Client: The target is the GIY-YIG domain of UvrABC system protein C from Christiangramia forsetii.

Target sequence: NSPGVYQYFDKNGKILYVGKAKNLKKRVTSYFNKNHDSHRIGVMVKKICEIKHIVVASETDALLLENNLIKKHQPRFNV

Starting antibody Fv, numbered sequentially along each chain: VH: QVQLVQSGAEVKKPGASVKVSCKASGYTFASRILHWVRQAPGQGLEWMGYILPTLNIIKYNEKFKGKATMTSDTSASTAYMELSSLRSDDTAVYYCARRRSIQSGFAYWGQGTTVTVSS VL: DIVMTQSPSTLSASVGDRVTITCKASQSIDYDLAWYQQKPGKAPKLLISDASTLESGVPSRFSGSGSGTEFTLTISSLQPDDFATYFCQQYDSDHPTFGQGTKLEIK

In silico complex, binder last:
């Protein structure tokens, strides 16, 4: 139910992906379902070891934080 | 070093409930999915569900919906599974287990908690 | 649900024998298959991941092969420590399922 940013990490603690959502629980849950629409997402999902999140006050804050984390970390699976 | 340490054996009467605990150490408890698996005497292994403590994401095997309730306490690095309205066919060893990644085999297991339901 | 069927249910063998246990999935699971060893009173121990990748510390006499719907676990030269029950398990979906088990007994 909370807006925020989620982060996926591999076995070595390296960040794989940063995303934002209006509802973190709903968005993160969607990655656990088998998804055949994207080979790239399937490859990423097999690598996810840790899942972390940051709750923020608004969708605008989520967008800004997401952009900052993507710029900072340049995660492999972000475009 | 990853460890999963479970609560001790329980003997219960039909109709009672039981709460099994699984205390995790050696990893960041909140960020990884923890699974529950049961094994009835002389039987195979049956997946019961999982919990991701961050965001409290829970999935149950449909067979155990209404029977099992999974929760966690991140401050104690402990997961719980409560079984309600116990019957004799709930007699089993209950394991917590964790994968290396979210789509892999179960590399880490608790020692198991034997729950015996008898009149 | 993806049904995992193991054969044989029970296997009698002697030390030094080569043994093979098979596992069949009701639909393709690619290579998303694990093998476990379990001794009485103990939790399962992961032997093989991704159909063929040996877990650290597992003796090299254990090997796995297969993909899609048919998989095998092979013990090339059976040792006394290997008498146990073996399970396969698929993780292709977020509802993992196990084979019914193969009990490997001393002849």
């Amino acid at each position: 139910n909370s807006p925020g940013v989620y982060q996926y990490f591999d076995k070595n603690g390296k960040i794989l992906y940063v995303g934002k959502a209006k509802n973190l629980k709903k968005r993160v849950t969607s990655y656990f379902n088998k998804n055949h629409d994207s080979h790239r997402i399937g490859v990423m999902v097999k690598k996810i070891c840790e899942i972390k999140h940051i709750v923020v006050a608004s969708e605008t804050d989520a967008l800004l934080l997401e952009n900052n984390l993507i710029k900072k970390h340049q995660p492999r699976f972000n475009v | 070093q990853v460890q999963l340490v479970q609560s001790g054996a329980e003997v219960k009467k039909p109709g009672a409930s039981v709460k099994v605990s699984c205390k995790a150490s050696g990893y960041t408890f909140a960020s990884r999915i923890l699974h529950w698996v049961r094994q009835a005497p002389g039987q195979g292994l049956e997946w019961m569900g999982y919990i991701l403590p961050t965001l409290n994401i829970i999935k149950y095997n449909e067979k155990f919906k209404g029977k099992a309730t999974m929760t966690s306490d991140t401050s104690a690095s402990t997961a719980y599974m409560e079984l309600s309205s116990l019957r004799s066919d709930d007699t089993a060893v209950y394991y917590c287990a964790r994968r290396r990644s979210i789509q892999s085999g179960f590399a880490y297991w608790g020692q198991g908690t034997t729950v015996t339901v008898s009149s | 649900d993806i049904v995992m069927t193991q054969s044989p249910s029970t296997l009698s063998a002697s030390v030094g024998d080569r043994v093979t246990i098979t596992c069949k999935a009701s639909q393709s699971i690619d290579y998303d298959l694990a093998w476990y060893q379990q001794k009485p009173g103990k939790a399962p121990k992961l032997l093989i991941s991704d159909a063929s990748t040996l877990e650290s510390g597992v003796p090299s006499r254990f090997s796995g092969s297969g993909s899609g719907t048919e998989f095998t676990l092979t013990i090339s030269s059976l040792q006394p420590d290997d008498f146990a029950t073996y399970f396969c398990q698929q993780y292709d979906s977020d509802h993992p399922t196990f084979g019914q088990g193969t009990k490997l007994e001393i002849k």

Consultant: Every structure and outcome here is a computed prediction, not a laboratory measurement.

Client: I'd welcome your opinion on whether leucine in place of heavy-chain Tyr50 pushes affinity up or down.

Consultant: Far down, in the prediction. The tyrosine rests against target Phe32, and with leucine the antibody has no reliable placement. I infer that a shorter, nonaromatic side chain cannot replace that contact between rings.

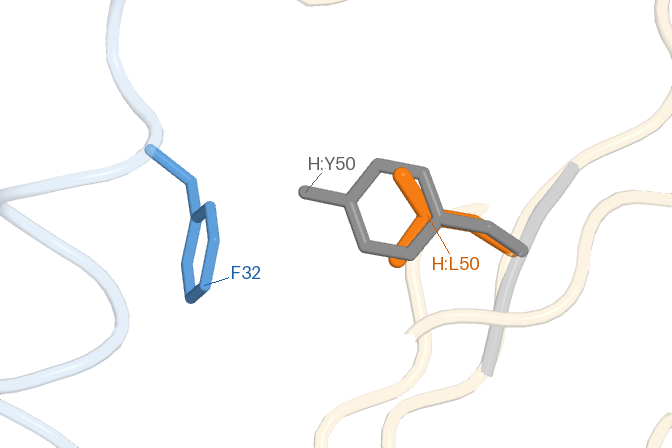
Leucine in place of heavy-chain Tyr50 beside target Phe32, with the old side chain gray, the new one orange and the target blue. Here and below, any dashes link polar atoms that lie close in one sampled model; the text follows the consensus of the predictions, so the two can differ.

Client: Tell me what aspartate in place of heavy-chain Asn56, with phenylalanine in place of heavy-chain Ile102, does to affinity.

Consultant: It lowers predicted affinity. The aspartate keeps the backbone hydrogen bond to target Lys25. Phenylalanine still meets target Phe32 and Ile48 but trades Val45 for Ile51, while heavy-chain Ser101 loses its hydrogen bond to the target's Lys46 backbone. The ring may shift the loop, though this step cannot separate the edits.

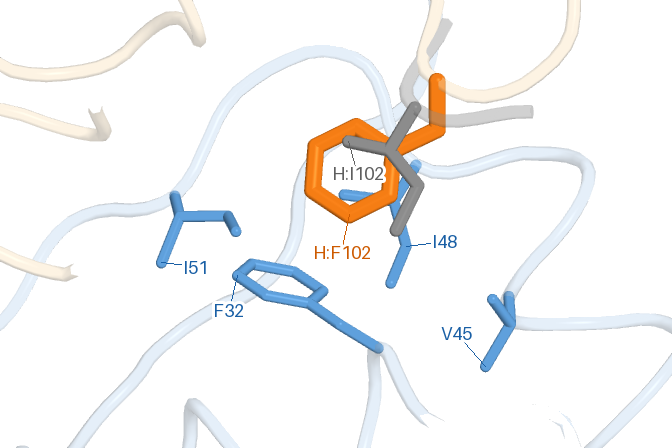
Phenylalanine in place of heavy-chain Ile102, with target Phe32, Val45, Ile48 and Ile51.

Client: Would ordering a heavy chain with tryptophan in place of Arg32, tyrosine in place of Ile57 and isoleucine in place of Arg100 give me a better binder?

Consultant: No, a much worse one is expected. Tryptophan keeps the contacts with target Cys49 and Glu50, and the new isoleucine reaches target Lys11. Tyrosine, however, gives up target Val28 and Phe32, and heavy-chain Tyr50 also leaves Phe32. Uncovering that hydrophobic patch is a plausible cause, but no single edit can be blamed.

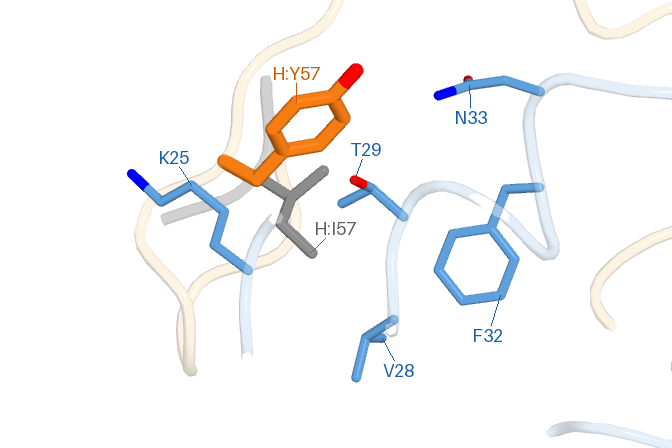
Tyrosine in place of heavy-chain Ile57, with target Lys25, Val28, Thr29 and Phe32.

Client: What does leucine in place of heavy-chain Ile57, with asparagine in place of light-chain Asp94, do to binding?

Consultant: It weakens modelled binding. Leucine holds target Val28, Thr29 and Phe32 but loses Lys25. Asparagine settles against target Phe32, which the aspartate only grazes, and light-chain Asp92 loses its salt bridge to target Lys34. Either edit could be responsible.

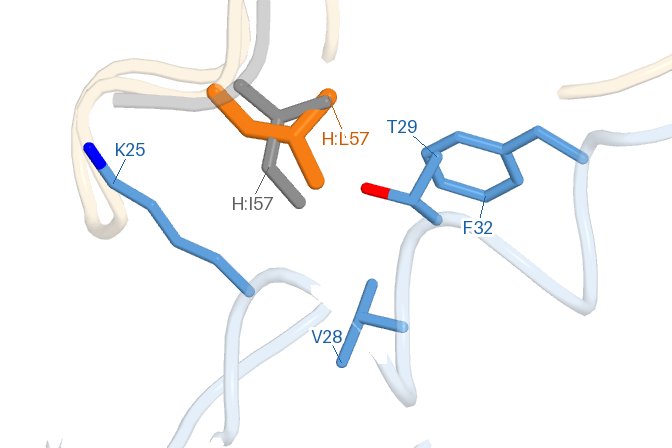
Leucine in place of heavy-chain Ile57, with target Lys25, Val28, Thr29 and Phe32.

Client: Does the variant with serine in place of heavy-chain Thr54 represent an improvement?

Consultant: Yes, a predicted improvement, and it becomes the current lead. Threonine hydrogen-bonds to target His53, whereas serine only brushes that residue and target Ile51, so the contacts don't explain the gain. Perhaps dropping a methyl group eases the fit against the target's strand.

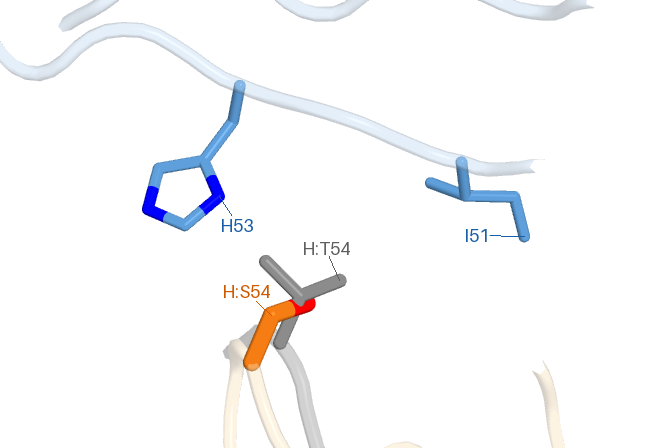
Serine in place of heavy-chain Thr54, with target Ile51 and His53.

Client: Does leucine in place of heavy-chain Ser54 push affinity up or down?

Consultant: Sharply down, as computed. Serine sits lightly beside target Ile51 and His53, while leucine leaves no dependable binding arrangement. Together with the previous step, this suggests there is little room here. Serine stays.

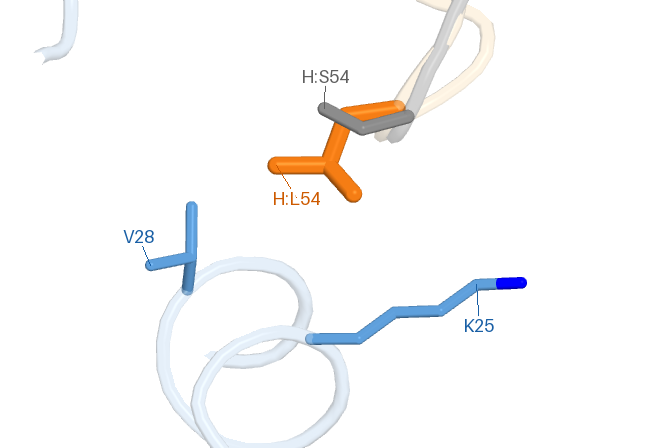
Leucine in place of heavy-chain Ser54, the old binder overlaid on the new pose, with target Lys25 and Val28.

Client: Tell me what methionine in place of heavy-chain Ser31 does to affinity.

Consultant: It greatly lowers predicted affinity. The backbone hydrogen bond with target Ile51 survives, but methionine cannot donate serine's hydrogen bond to target Glu50. Farther off, heavy-chain Asn56 loses its bond to target Lys25. Although heavy-chain Arg32 gains a salt bridge to the glutamate, I infer that the edited position is best kept polar.

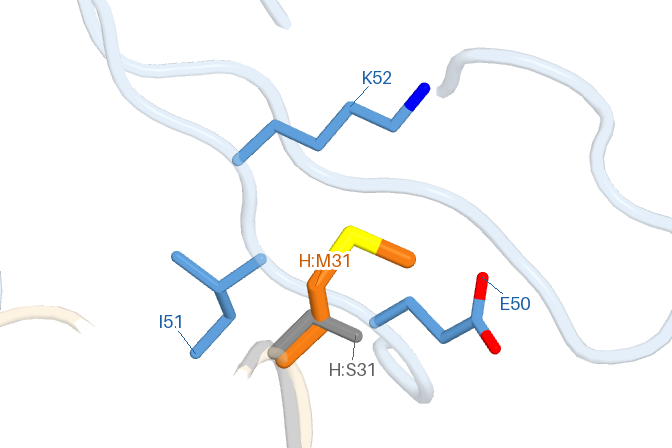
Methionine in place of heavy-chain Ser31, with target Glu50, Ile51 and Lys52.

Client: Would glutamate in place of light-chain Tyr91 give me a better binder than I have now?

Consultant: No, a far worse one by prediction. The tyrosine only skims target Lys46, yet with glutamate the complex becomes uncertain. So faint a contact doesn't account for that; the ring may instead support the antibody's own loops.

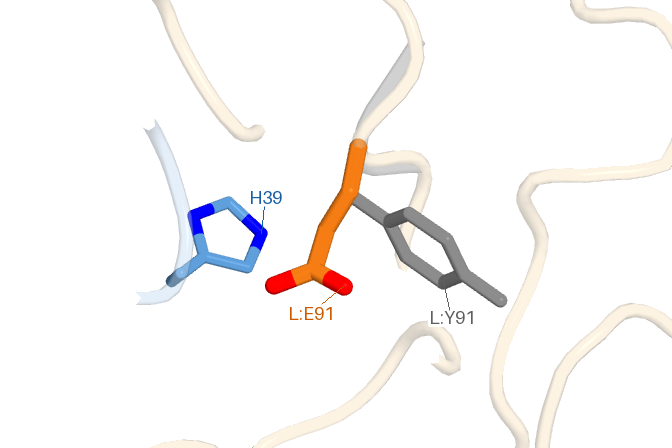
Glutamate in place of light-chain Tyr91, the old binder overlaid on the new pose, with target His39.

Client: What does isoleucine in place of light-chain Asp94 do to binding?

Consultant: It weakens computed binding. Isoleucine presses on target Phe32, where aspartate makes only glancing contact, but light-chain Tyr31 leaves target Lys46 and light-chain Asp32 loses a salt bridge to target Lys34. Both replacements tried here remove a negative charge, which may help position the light chain near these lysines.

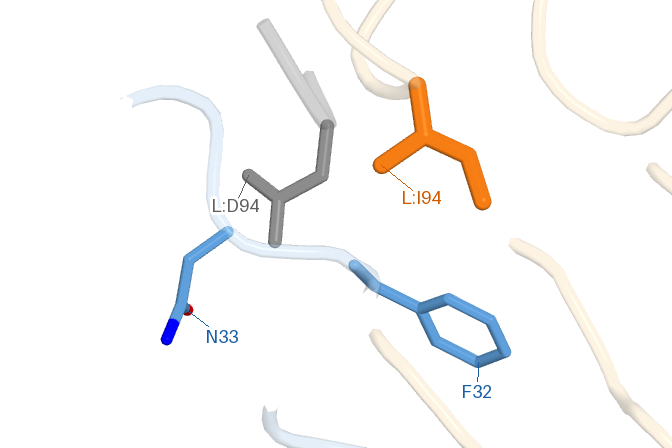
Isoleucine in place of light-chain Asp94, with target Phe32 and Asn33.

Client: Is a heavy chain with tyrosine in place of Ser54 and histidine in place of Leu55 an improvement?

Consultant: No, a large predicted regression. In the current lead, the leucine lies against target Val28 and His53; the variant finds no convincing fit. Crowding by tyrosine or a poorer hydrophobic match from histidine could each be the cause.

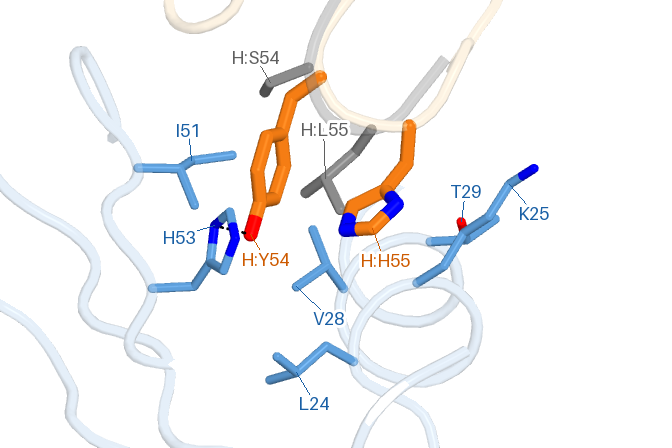
Tyrosine and histidine in place of heavy-chain Ser54 and Leu55, the old binder overlaid on the new pose, with target Val28, Ile51 and His53.

Client: In your opinion, does methionine in place of heavy-chain Ile102 move affinity up or down?

Consultant: Down, in the prediction. Isoleucine nestles among target Phe32, Val45 and Ile48, and its backbone hydrogen-bonds to that of Ile48. Methionine trades target Val45 for Lys46 and loses the backbone bond. Hydrophobicity alone seems insufficient, and the compact, branched shape probably matters.

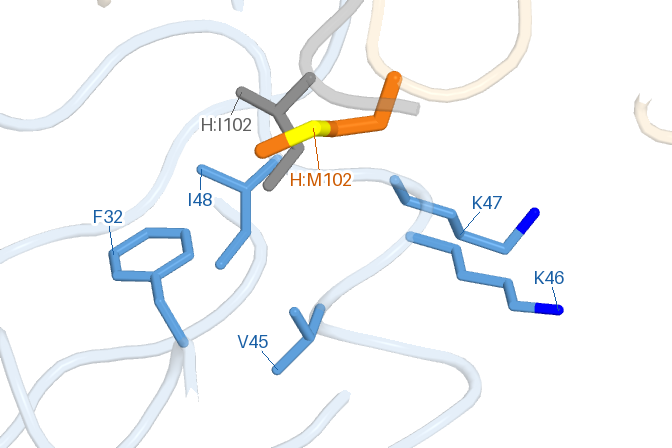
Methionine in place of heavy-chain Ile102, the old binder overlaid on the new pose, with target Phe32, Val45, Lys46 and Ile48.

Client: Tell me what happens to affinity with proline in place of heavy-chain Ile33, glycine in place of heavy-chain Asn56 and tyrosine in place of light-chain Asp92.

Consultant: Predicted affinity rises, and all three edits enter the current lead. Proline keeps the contact with target Phe32, and glycine the backbone bond to target Lys25. Tyrosine gives up the salt bridge to target Lys34 without finding a stable partner. These contacts don't explain the gain. Proline might stiffen its loop, but no edit is isolated.

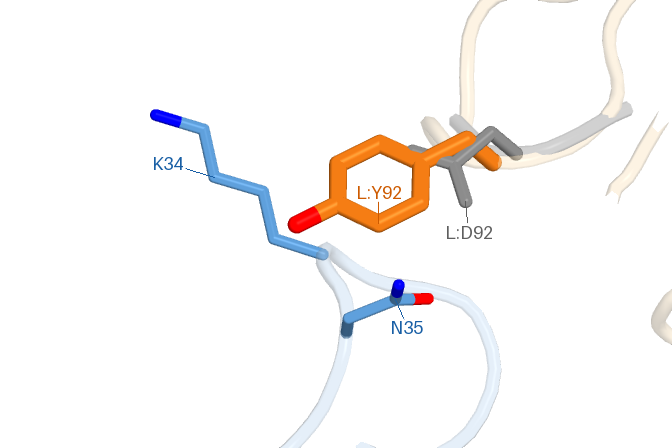
Tyrosine in place of light-chain Asp92, with target Lys34 and Asn35.

Client: Would ordering asparagine in place of both heavy-chain Ser31 and heavy-chain Gly56 give me a better binder?

Consultant: Yes, a slightly better one is expected, and it becomes the current lead. Heavy-chain Asn31 keeps the hydrogen bonds to target Glu50 and the Ile51 backbone, and adds packing against Ile51. Heavy-chain Asn56, the original residue restored, bonds to target Lys25 through its backbone just as glycine does. The added packing may help, though the credit belongs to the pair.

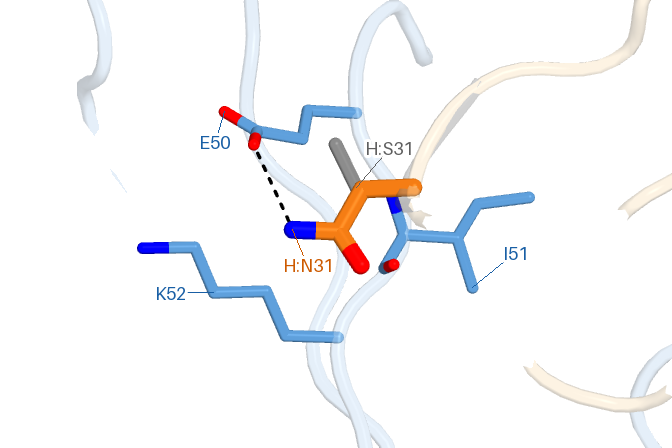
Asparagine in place of heavy-chain Ser31, with target Glu50, Ile51 and Lys52.

Client: What does aspartate in place of both heavy-chain Asn56 and light-chain Gln27 do to binding?

Consultant: Nothing notable; modelled binding holds about steady, and neither edit is kept. The heavy-chain bond to target Lys25 persists, presumably because it uses the backbone. The light-chain position has no lasting contact with the target before or after.

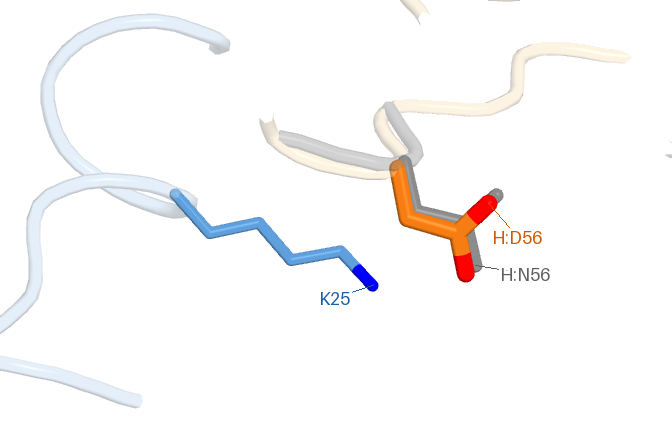
Aspartate in place of heavy-chain Asn56, with target Lys25.

Client: Does tyrosine in place of both heavy-chain Leu55 and heavy-chain Ser101, plus threonine in place of light-chain Ser93, represent an improvement?

Consultant: No, a severe regression is predicted. The leucine covers target Val28 and His53, heavy-chain Ser101 bonds to the target's Lys46 backbone, and light-chain Ser93 grazes target Lys34. The variant cannot be placed reliably. The bulky rings may not fit, but their effects are entangled with the third edit.

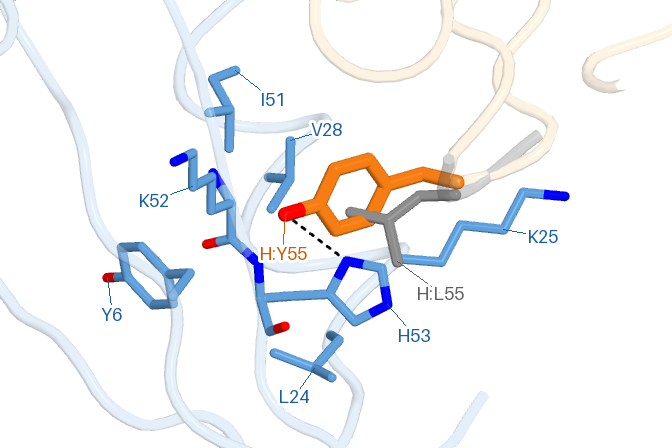
Tyrosine in place of heavy-chain Leu55, with target Leu24, Val28, Ile51 and His53.

Client: Does affinity go up or down with tyrosine in place of both heavy-chain Ile102 and heavy-chain Gln103, and isoleucine in place of light-chain Asp32?

Consultant: Far down, as computed. Heavy-chain Tyr102 gains a hydrogen bond to the target's Phe32 backbone but stops packing against Ile48, while heavy-chain Tyr103 stays on target Lys46. The light-chain edit removes a salt bridge to that lysine, and heavy-chain Pro33 and Tyr50 both leave target Phe32. Lost charge pairing and disturbed packing may each contribute.

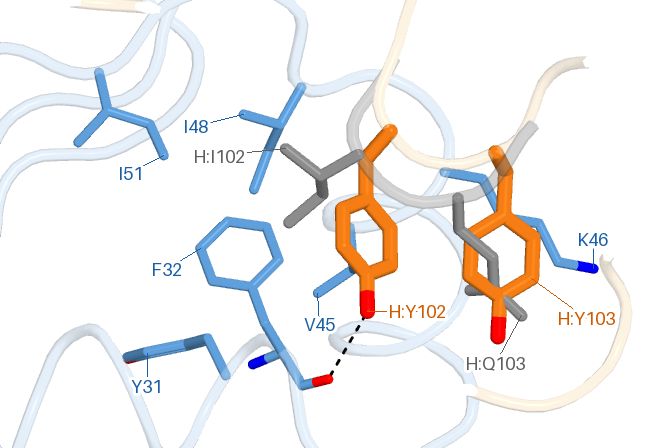
Tyrosines in place of heavy-chain Ile102 and Gln103, with target Phe32, Val45, Lys46 and Ile48.

Client: Tell me what tyrosine in place of heavy-chain Gln103 does to affinity by itself.

Consultant: It lowers expected affinity. Glutamine lies along target Lys46. Tyrosine instead meets target Phe32, Asn33 and Val45 and hydrogen-bonds to the backbone of Phe32 and Lys34, while light-chain Tyr31 also comes off target Lys46. The new contacts apparently don't repay the loss around that lysine.

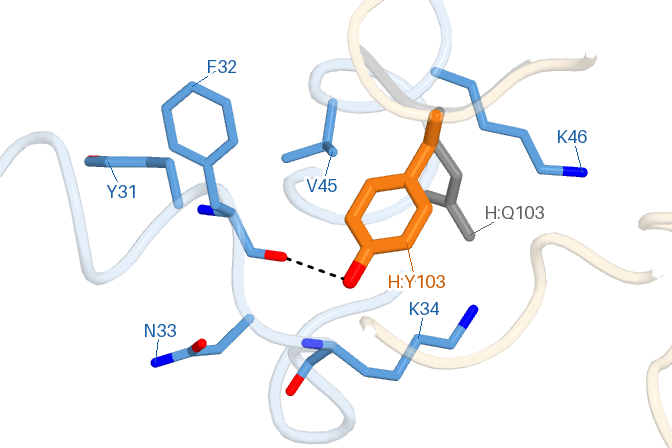
Tyrosine in place of heavy-chain Gln103, with target Phe32, Asn33, Lys34, Val45 and Lys46.

Client: Would tyrosine in place of heavy-chain Thr28, arginine in place of heavy-chain Asn31 and tryptophan in place of light-chain Tyr92 give me a better binder?

Consultant: No, a roughly equivalent one by prediction, so the current lead stands. Arginine forms a salt bridge with target Glu50 but approaches the positive target Lys52, and those effects may cancel. The new tyrosine, like threonine, hardly reaches the glutamate. Light-chain Tyr92 now rests on target Lys34, whereas tryptophan merely brushes target Asn35.

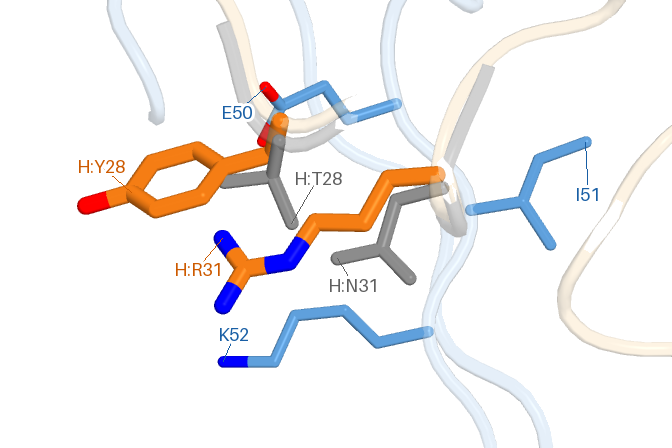
Arginine and tyrosine in place of heavy-chain Asn31 and Thr28, with target Glu50, Ile51 and Lys52.

Client: What does tyrosine in place of heavy-chain Leu55, with aspartate in place of light-chain Tyr31, do to binding?

Consultant: It greatly weakens predicted binding. The leucine contacts target Val28 and His53, and the light-chain ring contacts target Lys46; without them, no trustworthy complex emerges. Every variant replacing this leucine fares that way, suggesting a snug site, although each carries other edits too.

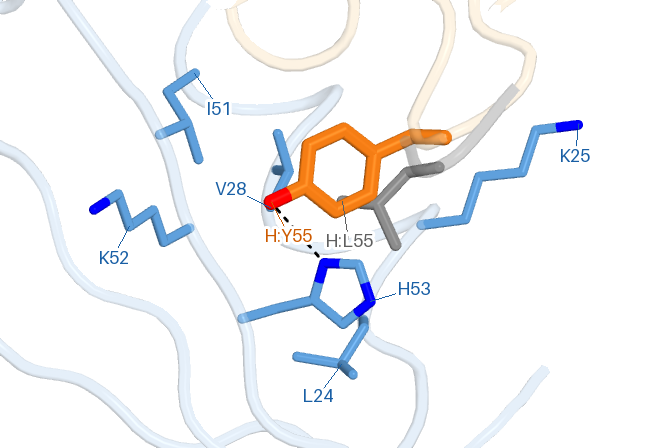
Tyrosine in place of heavy-chain Leu55, with target Leu24, Lys25, Val28 and His53.

Client: Which design comes out best?

Consultant: The current lead, with a confidently modelled interface and far better predicted binding than the start. Its heavy chain has asparagine in place of Ser31, proline in place of Ile33 and serine in place of Thr54, and its light chain has tyrosine in place of Asp92.

Its sequence is: VH: QVQLVQSGAEVKKPGASVKVSCKASGYTFANRPLHWVRQAPGQGLEWMGYILPSLNIIKYNEKFKGKATMTSDTSASTAYMELSSLRSDDTAVYYCARRRSIQSGFAYWGQGTTVTVSS VL: DIVMTQSPSTLSASVGDRVTITCKASQSIDYDLAWYQQKPGKAPKLLISDASTLESGVPSRFSGSGSGTEFTLTISSLQPDDFATYFCQQYYSDHPTFGQGTKLEIK

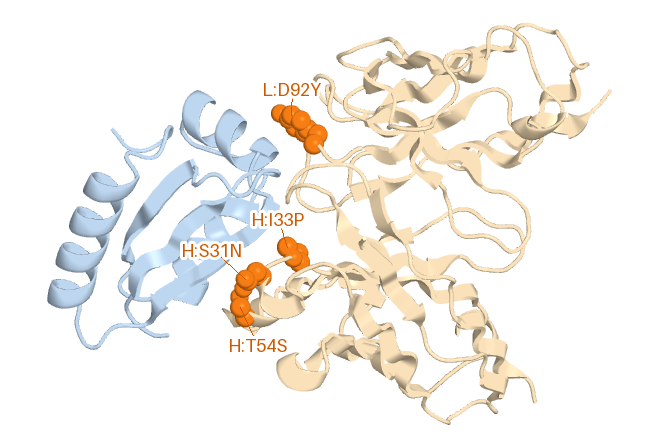
The whole final complex, target pale blue and binder pale orange, with side chains that differ from the start as orange spheres.

Client: So what does this target want from a binder?

Consultant: The predictions favor close-fitting hydrophobic cover. Heavy-chain Tyr50, Pro33 and Ile102 gather around target Phe32, with Ile102 also reaching target Val45 and Ile48. The branched heavy-chain Leu55 and Ile57 cover target Val28, though the evidence for them comes from combined edits.

Along the target's strand, they favor a polar partner for Glu50 at heavy-chain position 31, a very small residue at heavy-chain 54, and intact backbone bonds to target Ile48 and Ile51. Target Lys46 appears best served by heavy-chain Ser101 and Gln103 together with the ring of light-chain Tyr31 and the charge of light-chain Asp32. Heavy-chain position 56 binds through its backbone and looks tolerant.

They disfavor bulk at heavy-chain 54, rings at heavy-chain 55, 57, 102 and 103, and methionine at heavy-chain 31 or 102. They also favor keeping light-chain Tyr91 and Asp94, however little those residues touch the target.